These notes follow a nanobody, a single-domain antibody fragment, as it was changed step by step against the ribosome-associated translation inhibitor RaiA from a candidate-phylum bacterium. Every structure and every verdict on binding here was computed; none was measured at the bench. Residues are counted sequentially along each chain.

Target sequence: MTIDIQGLPTRSALRTRVAKQLTEALRPLGAKPVTAKATFFAERGPGIGVRCALTVRLPYRPSVRVEHVSDTPRSAFDGSFATLERQLAKYRERLSERRRRPKKYYVAKRLLTAGLAPGEER

Starting nanobody sequence: QVQLQESGGGLVQAGGSLRLSCAASGRDVDDLAMGWYRQAPGKERELVATIVLEPNTDYADSVRGRFTIARDNAKNTVYLQMNSLNPEDTAVYYCNARLSDYFLGKTYDYWGQGTQVTVSS

A model of the two together, with the target as the first chain:
Amino acid sequence: MTIDIQGLPTRSALRTRVAKQLTEALRPLGAKPVTAKATFFAERGPGIGVRCALTVRLPYRPSVRVEHVSDTPRSAFDGSFATLERQLAKYRERLSERRRRPKKYYVAKRLLTAGLAPGEER
Amino acid sequence: QVQLQESGGGLVQAGGSLRLSCAASGRDVDDLAMGWYRQAPGKERELVATIVLEPNTDYADSVRGRFTIARDNAKNTVYLQMNSLNPEDTAVYYCNARLSDYFLGKTYDYWGQGTQVTVSS
């Protein structure tokens, strides 16, 4: 697991907080090579703001990328991280469910025969 | 919870320089949106300079090119270097820090007590 933090001072409480929280969020994903990047950007315009972008690269899956803008670096991270945790929770749930080999083909075929595809909303 | 103490004000002749300091306690300055404001007698308090995340600084047009805001994280202090001062810069200068709490959805502003800058002709 690799964590890269860009756009913060080398010594800061926020850098430590970012590293700690990302480590804890990624640990349950197992021993696979998982990488995270946190990048802080200054935003221009009225009421100077900060954007925190978080990217998590998962093995054999599209990356998860989230961001949040706030007027301080800490609030920008806290907002982005809250979104990241929700998306990682969904990813973990899908991993648990795919352990089984449900008879998806039979279920999907039966639903298609009844005129409704699996997971389709009306 | 955040306390700010300004220093470095005083009397200076036109064309001179001063450096204001704002020492913060209770939070690291890199967790805050920091700025300097000033208020001349009979006028509204106006924004002078802000620093949130280096290199993102911004200045009022009246001071751009003459004033520089900087942060020293080791001393938990923000500075305002004021060069080429003129009598129109005479005011009380206030340090401001803004703290945003994402989870409560609240923004807090903290102010110092101010430091007087007087520029004589």

The starting design was modelled across a patch of RaiA built from helices, strands and loops. In the nanobody's second loop, Val52 and Leu53 lay against a greasy strand surface that included the target's Phe40, Ile48 and Val50, while Asn56 touched the target's Ala42. In the third loop, Ser100 hydrogen-bonded to the target's Asp71, and Tyr102 rested among His68, Asp78, Gly79 and Ala82 of the target. In the first loop, Arg27 sat near the target's Arg74, a pairing of like charges.

## Mutant 1: positions 31, 53 and 99

The changes were aspartate 31 to glutamate, leucine 53 to isoleucine and leucine 99 to aspartate. Asp31 had only grazed the target's Thr72 and Arg74, Leu53 had covered Phe40, Phe41, Val50 and Pro73, and Leu99 had touched nothing steadily.

Predicted binding was improved, and all three changes entered the running best. Glu31 now formed a salt bridge with the target's Arg74, perhaps because its longer side chain reached further. Ile53 kept its contacts except Phe41, and Asp99 merely brushed Thr72. The three effects cannot be separated.

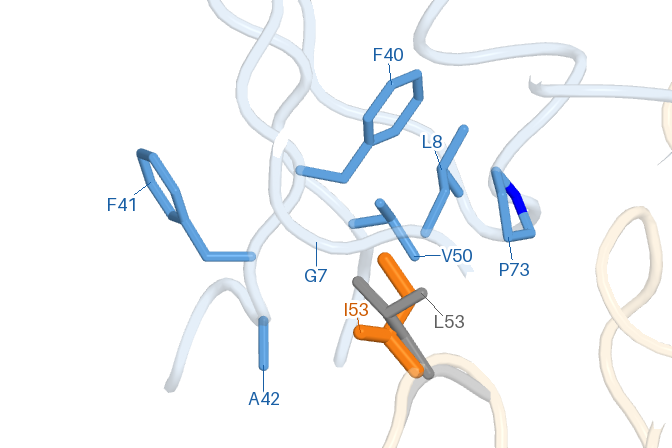
Leucine 53 to isoleucine, with the old side chain gray, the new one orange and target residues including Phe40, Val50 and Pro73 blue. Throughout, dashed lines are the polar contacts of just the one model drawn; a bond that most other predictions lack is treated as absent in the text.

## Mutant 2: position 99

Here the change was aspartate 99 to asparagine. Asp99 had made only slight contact with the target's Thr72.

Predicted binding was unchanged, and the running best kept Asp99. Asn99 had no steady contact. Elsewhere, the nanobody's Asp30 gained hydrogen bonds to the target's backbone at Ala13 and Leu14, and Glu31 gained a salt bridge with Arg17. A side chain so loosely engaged probably matters little, charged or not.

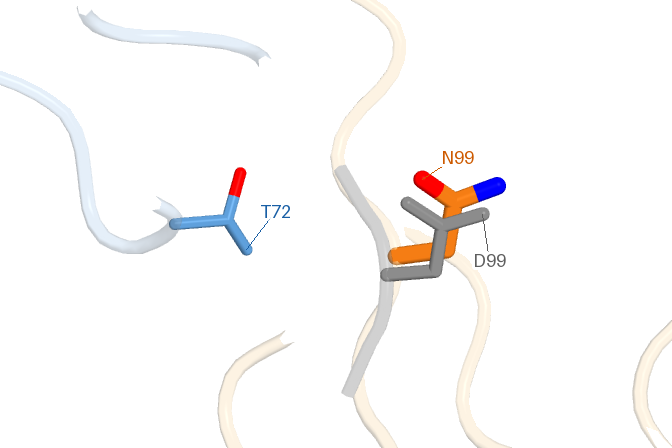
Aspartate 99 to asparagine, shown beside the target's Thr72.

## Mutant 3: positions 31 and 32

Glutamate 31 went to aspartate and leucine 32 to serine. Glu31 had touched the target's Leu14 and bridged to Arg74; Leu32 had lightly met Thr72 and Pro73.

The pair was predicted to destabilize the complex, so neither change was kept. Yet Asp31 retained the salt bridge and both contacts, and Ser32 lost only its light touch on Thr72. The contacts do not explain the drop, nor do they say which change was responsible.

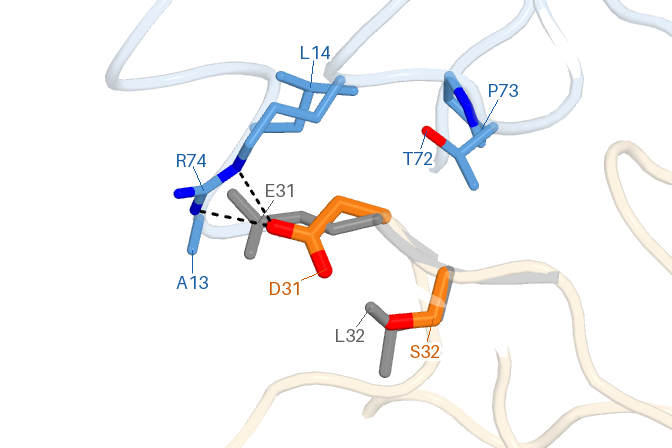
Glutamate 31 to aspartate and leucine 32 to serine, near the target's Leu14, Thr72, Pro73 and Arg74.

## Mutant 4: positions 52 and 102

The changes were valine 52 to tyrosine and tyrosine 102 to glutamine. Val52 had rested on the target's Val50 and Pro73, and Tyr102 on His68, Ser75, Asp78, Gly79 and Ala82.

Computed binding went down sharply, and the running best stood. The model gave no trustworthy placement for this mutant, so new contacts cannot be described. Losing the aromatic ring at 102 may have hurt, but the bulkier residue at 52 is an equally open suspect.

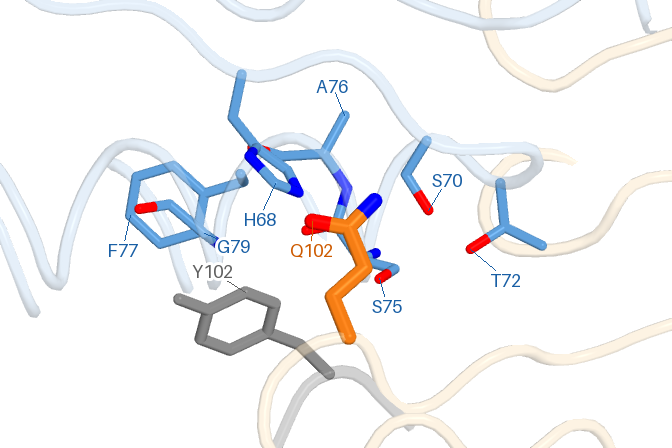
Tyrosine 102 to glutamine, laid onto the earlier design's pose near the target's His68, Ser75 and Gly79.

## Mutant 5: position 52

Valine 52 was changed to methionine, alone. Val52 had been in contact with the target's Val50 and Pro73.

This mutant scored below the running best, which kept Val52. Met52 reached Ile48, Gly49 and Val50 but left Pro73, and the nanobody's Tyr102 lost its contact with Ser75. Both residues are greasy, so the likelier difference is shape: the longer, more flexible methionine seems to suit this spot less well than compact valine.

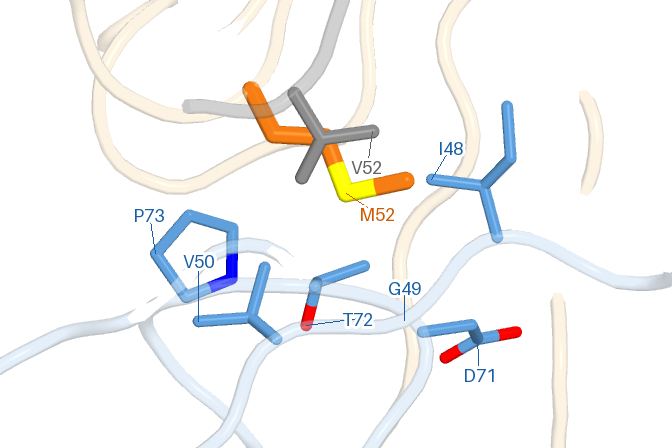
Valine 52 to methionine, near the target's Ile48, Gly49, Val50 and Pro73.

## Mutant 6: positions 100 and 102

Serine 100 became lysine and tyrosine 102 became leucine. Ser100 had hydrogen-bonded to the target's Asp71; Tyr102 had spanned His68, Ser75, Asp78, Gly79 and Ala82.

The complex was predicted to be strongly destabilized, and both changes were dropped. Again, no reliable arrangement emerged. Leucine is greasy but has no aromatic ring, which may be part of the problem; the share owed to Lys100 is unknown.

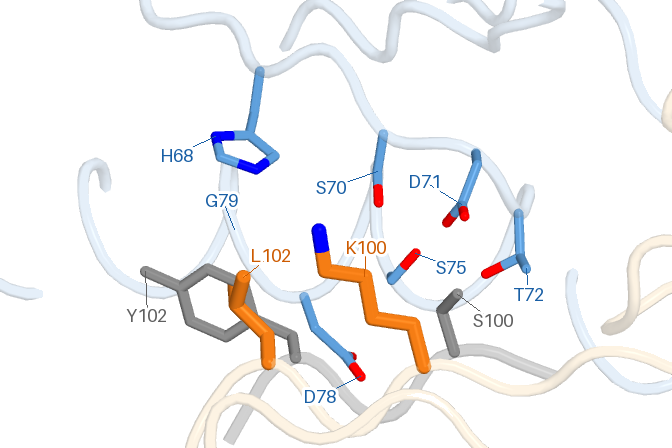
Serine 100 to lysine and tyrosine 102 to leucine, near the target's His68, Asp71, Ser75 and Asp78.

## Mutant 7: position 100

This time serine 100 was changed to threonine, by itself. Ser100 had held its hydrogen bond to the target's Asp71.

The change was predicted to stabilize the complex, and Thr100 joined the running best. It kept the hydrogen bond and also touched the target's Ser75, while Glu31 gained a backbone-to-backbone hydrogen bond with Arg74. Threonine's extra methyl group plausibly supplied the added contact without giving up the hydroxyl.

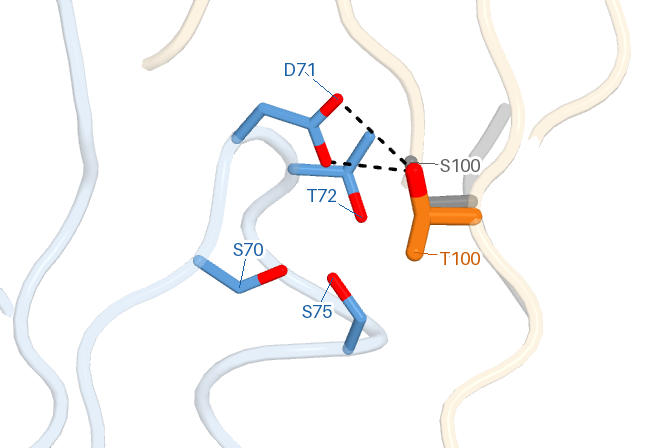
Serine 100 to threonine, near the target's Asp71 and Ser75.

## Mutant 8: positions 30, 31 and 52

Three changes came together: aspartate 30 to glycine, glutamate 31 to serine and valine 52 to glutamate. Asp30 had hydrogen-bonded to the target's Ser12 and to the backbone of Ala13, Glu31 had bridged to Arg74, and Val52 had lain on Ile48, Val50 and Pro73.

Predicted binding was heavily reduced, and the running best was untouched. No dependable pose was available. Removing two acids near target arginines and placing a charge on a greasy surface could each have contributed.

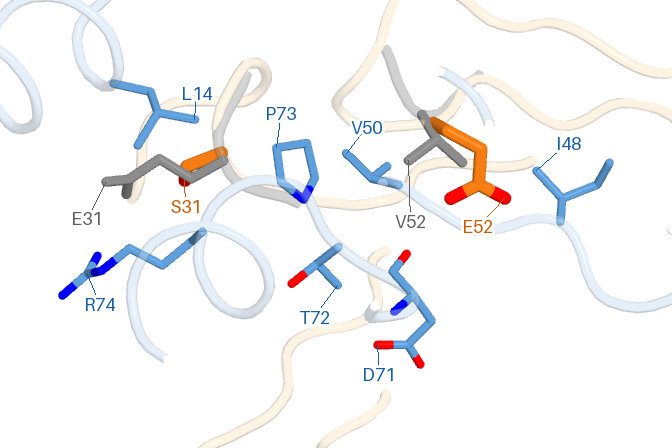
Glutamate 31 to serine and valine 52 to glutamate, laid onto the earlier design's pose near the target's Ile48, Val50 and Arg74.

## Mutant 9: position 56

Asparagine 56 was changed to isoleucine. Asn56 had touched the target's Ala42.

The mutant scored level with the running best, which kept Asn56. Ile56 held Ala42 and added Ile48. More greasy contact evidently did not guarantee a better prediction; perhaps the larger side chain carried an offsetting cost.

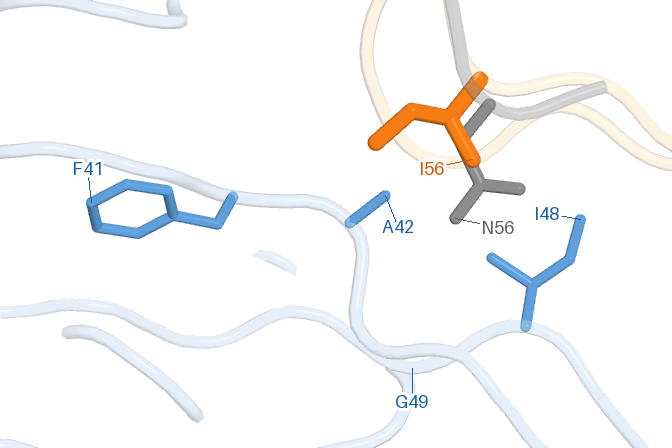
Asparagine 56 to isoleucine, near the target's Ala42 and Ile48.

## Mutant 10: positions 31 and 53

The changes were glutamate 31 to lysine and isoleucine 53 to alanine. Glu31 had paired with the target's Arg74, and Ile53 had covered Phe40, Ala42 and Val50.

Computed binding went down by a large margin, so both were left behind. The new arrangement could not be modelled with confidence. Lysine would place positive charge near a positive arginine, and alanine would cover less greasy surface; either could be at fault.

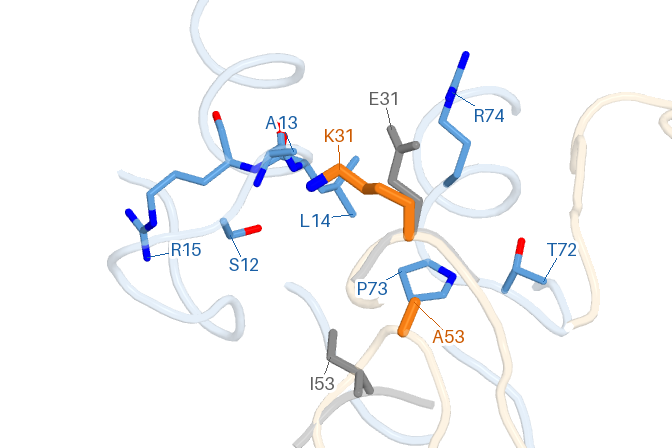
Glutamate 31 to lysine and isoleucine 53 to alanine, laid onto the earlier design's pose near the target's Leu14, Pro73 and Arg74.

## Mutant 11: positions 32, 53 and 100

Leucine 32 went to serine, isoleucine 53 to tyrosine and threonine 100 to lysine. Leu32 had lightly met the target's Thr72 and Pro73, Ile53 had touched Phe40, Ala42 and Val50, and Thr100 had hydrogen-bonded to Asp71 and touched Ser75.

This trio scored far below the running best and was not kept. Tyr53 actually gained contacts, including hydrogen bonds to the backbone of Gly7 and Phe40. Ser32 changed little, but Lys100 lost the hydrogen bond to Asp71, a possible though unproven cause.

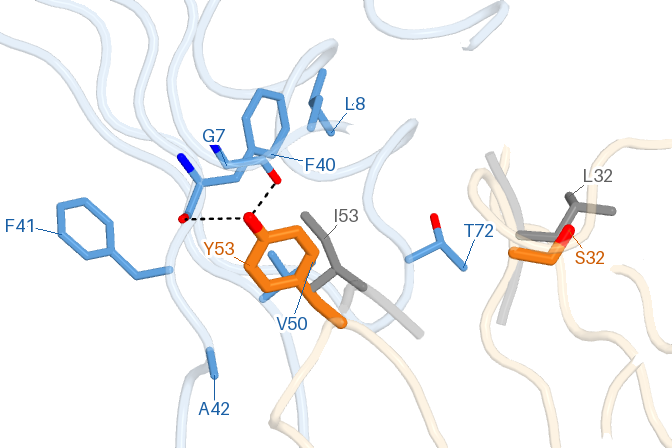
Leucine 32 to serine and isoleucine 53 to tyrosine, near the target's Gly7, Phe40, Ala42 and Thr72.

## Mutant 12: positions 98 and 107

Arginine 98 was changed to alanine and threonine 107 to lysine. Arg98 had lightly met the target's Asp71 and Thr72, and Thr107 had skimmed Asp71.

Predicted binding was reduced, and the running best kept both original residues. Ala98 retained only a faint touch on Thr72, while Lys107 still skimmed Asp71. Loss of arginine's positive charge near an aspartate may have mattered, but the two changes were not tested apart.

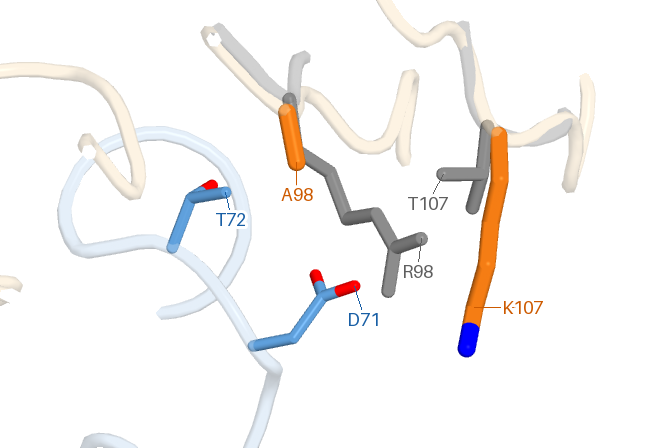
Arginine 98 to alanine and threonine 107 to lysine, near the target's Asp71 and Thr72.

## Mutant 13: positions 31, 102 and 103

The changes were glutamate 31 to lysine, tyrosine 102 to glutamate and phenylalanine 103 to isoleucine. Glu31 had bridged to the target's Arg74, Tyr102 had touched His68, Ser75, Asp78 and Gly79, and Phe103 had rested on Asp78.

The combination was predicted to destabilize the complex severely, and none of it was carried forward. No credible pose survived. Lys31 near Arg74 and Glu102 near Asp78 would both set like charges together, a plausible but unseparated explanation.

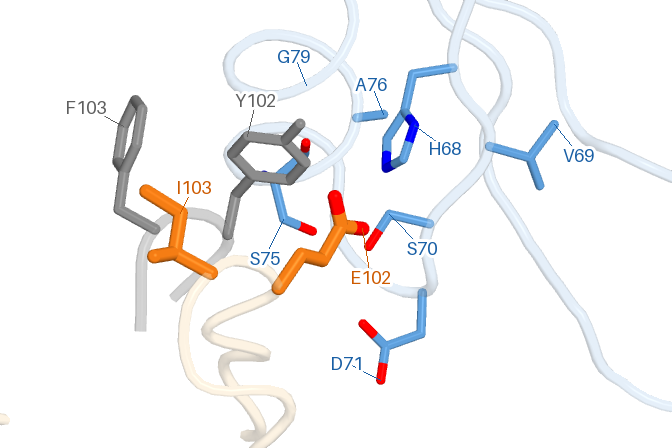
Tyrosine 102 to glutamate and phenylalanine 103 to isoleucine, laid onto the earlier design's pose near the target's His68, Ser75 and Gly79.

## Mutant 14: position 56

Asparagine 56 was changed to valine. Asn56 had touched the target's Ala42.

Predicted binding was improved, and Val56 entered the running best. It still touched Ala42, while Asp30 gained contact with Ala13 and Glu31 a salt bridge with Arg17. A greasy side chain suits this surface, but isoleucine had brought no gain, so valine's smaller size may also count.

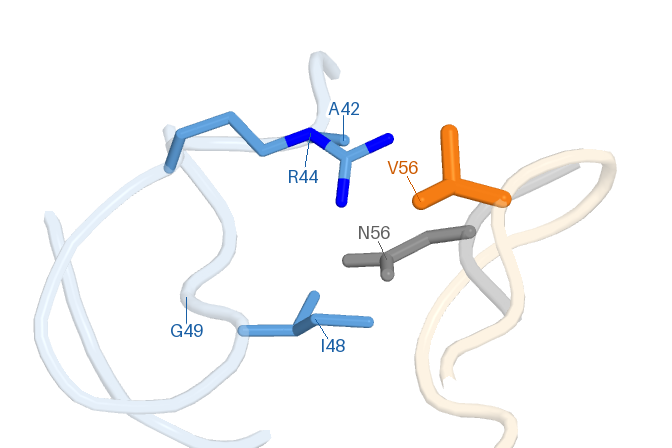
Asparagine 56 to valine, near the target's Ala42 and Ile48.

## Mutant 15: positions 53, 100 and 103

Isoleucine 53 went to leucine, threonine 100 to serine and phenylalanine 103 to tyrosine. Ile53 had covered the target's Phe40, Ala42 and Val50, Thr100 had engaged Asp71 and Ser75, and Phe103 had touched Asp78.

The trio scored below the running best, which stayed as it was. Leu53 shifted to Phe40, Phe41 and Pro73, Ser100 kept only its hydrogen bond, and Tyr103 still met Asp78. Glu31 also lost its salt bridge with Arg17. The smaller serine may have cost contact, but blame cannot be assigned.

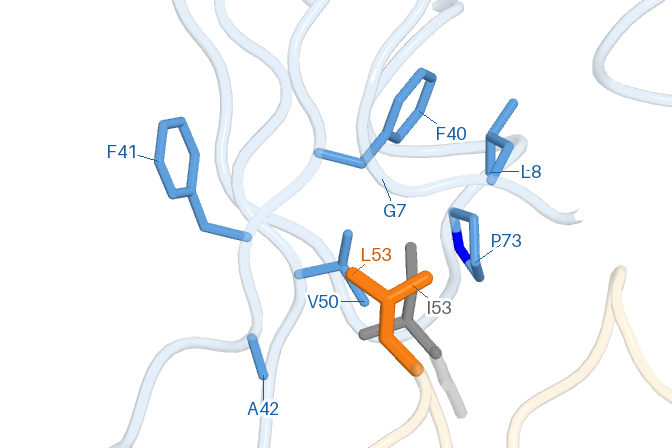
Isoleucine 53 to leucine, near the target's Phe40, Phe41, Val50 and Pro73.

## Mutant 16: positions 27, 56 and 103

The changes were arginine 27 to valine, valine 56 to asparagine and phenylalanine 103 to leucine. Arg27 had sat near the like-charged Arg74 of the target, Val56 had touched Ala42, and Phe103 had touched Asp78.

Computed binding went down greatly, and all three were set aside. Val27 and Leu103 had no steady contacts; Asn56 kept Ala42, but Val52 and Asp58 both lost Ile48. Losing the aromatic ring at 103 is one possible reason among several.

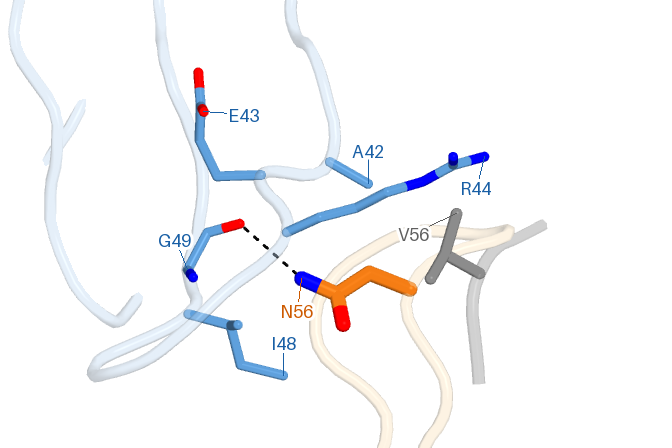
Valine 56 to asparagine, near the target's Ala42 and Ile48.

## Mutant 17: position 102

Tyrosine 102 was changed to glutamate, on its own. Tyr102 had touched the target's His68, Ser75, Asp78, Gly79 and Ala82.

Predicted binding was drastically reduced, and Tyr102 remained in the running best. Glu102 formed hydrogen bonds to His68 and Ser70, yet lost Asp78, Gly79 and Ala82. New polar bonds evidently did not make up for the broad aromatic contact, and this time no companion change could share the blame.

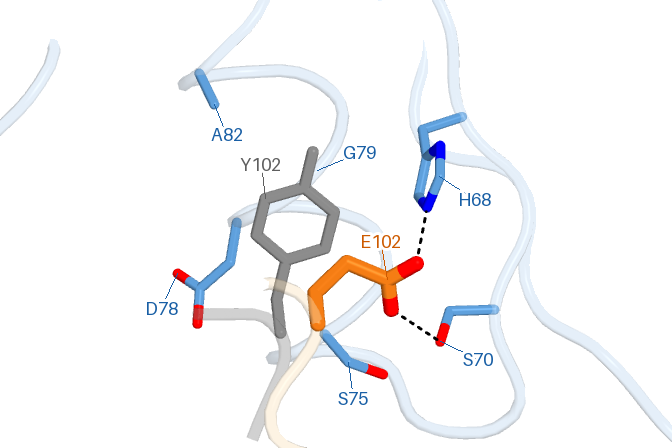
Tyrosine 102 to glutamate, near the target's His68, Ser70, Asp78 and Ala82.

## Mutant 18: positions 27 and 103

Arginine 27 was changed to lysine and phenylalanine 103 to tyrosine. Arg27 had sat near the target's Arg74, and Phe103 had touched Asp78.

The pair was predicted to stabilize the complex, and both changes joined the running best. Lys27 made no steady contact, while Tyr103 kept Asp78. Tyrosine preserves the ring and adds a polar hydroxyl, which may suit an aspartate neighbour, but the gain belongs to the pair.

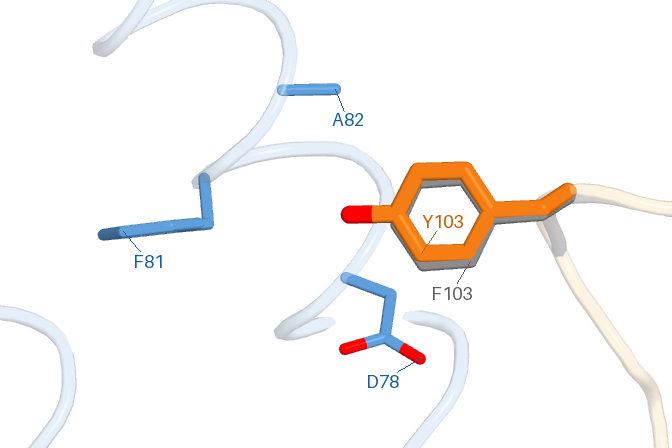
Phenylalanine 103 to tyrosine, near the target's Asp78, Phe81 and Ala82.

## The overall best design

The overall best was the design carrying Lys27, Glu31, Ile53, Val56, Asp99, Thr100 and Tyr103. It scored far above the starting nanobody.

Final nanobody sequence: QVQLQESGGGLVQAGGSLRLSCAASGKDVDELAMGWYRQAPGKERELVATIVIEPVTDYADSVRGRFTIARDNAKNTVYLQMNSLNPEDTAVYYCNARDTDYYLGKTYDYWGQGTQVTVSS

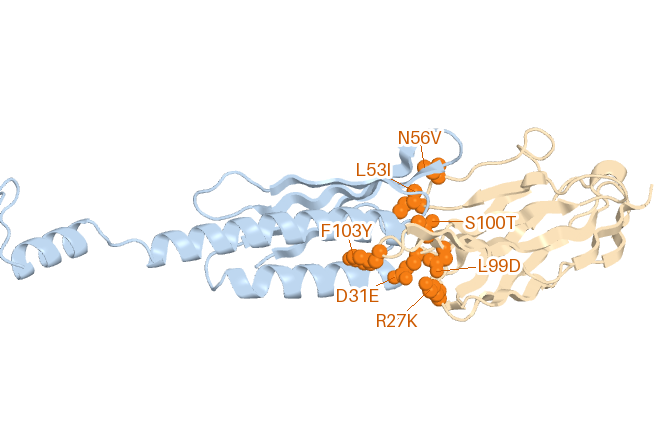
The whole final complex, with the target pale blue, the nanobody pale orange and the side chains that differ from the start as orange spheres.

## What this target wants from a binder

The predictions favored a broad aromatic contact at the nanobody's position 102, over the target's His68, Ser75, Asp78, Gly79 and Ala82. Tyrosine was clearly preferred to glutamate there; glutamine and leucine failed only in company. An aromatic residue also looked suitable at 103, though tyrosine appeared in both a better and a worse combination.

Against the target's greasy strand surface, compact side chains did well. Valine beat methionine at 52, and at 56 it beat asparagine, which isoleucine only matched. Isoleucine at 53 is a sensible choice, but its benefit was never isolated.

At 100, threonine was favored over serine, combining a hydrogen bond to the target's Asp71 with contact to Ser75. At 31, an acid suits the target's Arg17 and Arg74; lysine appeared only in combinations that fared far worse. Arginine at 98 is worth keeping near Asp71, with similar caution. Position 99 tolerated either aspartate or asparagine.

What to avoid, on these predictions, is an acid in place of Tyr102 and, more tentatively, positive charge facing the target's arginines or charge on its greasy strands. Extra contacts alone were no guarantee of a better design.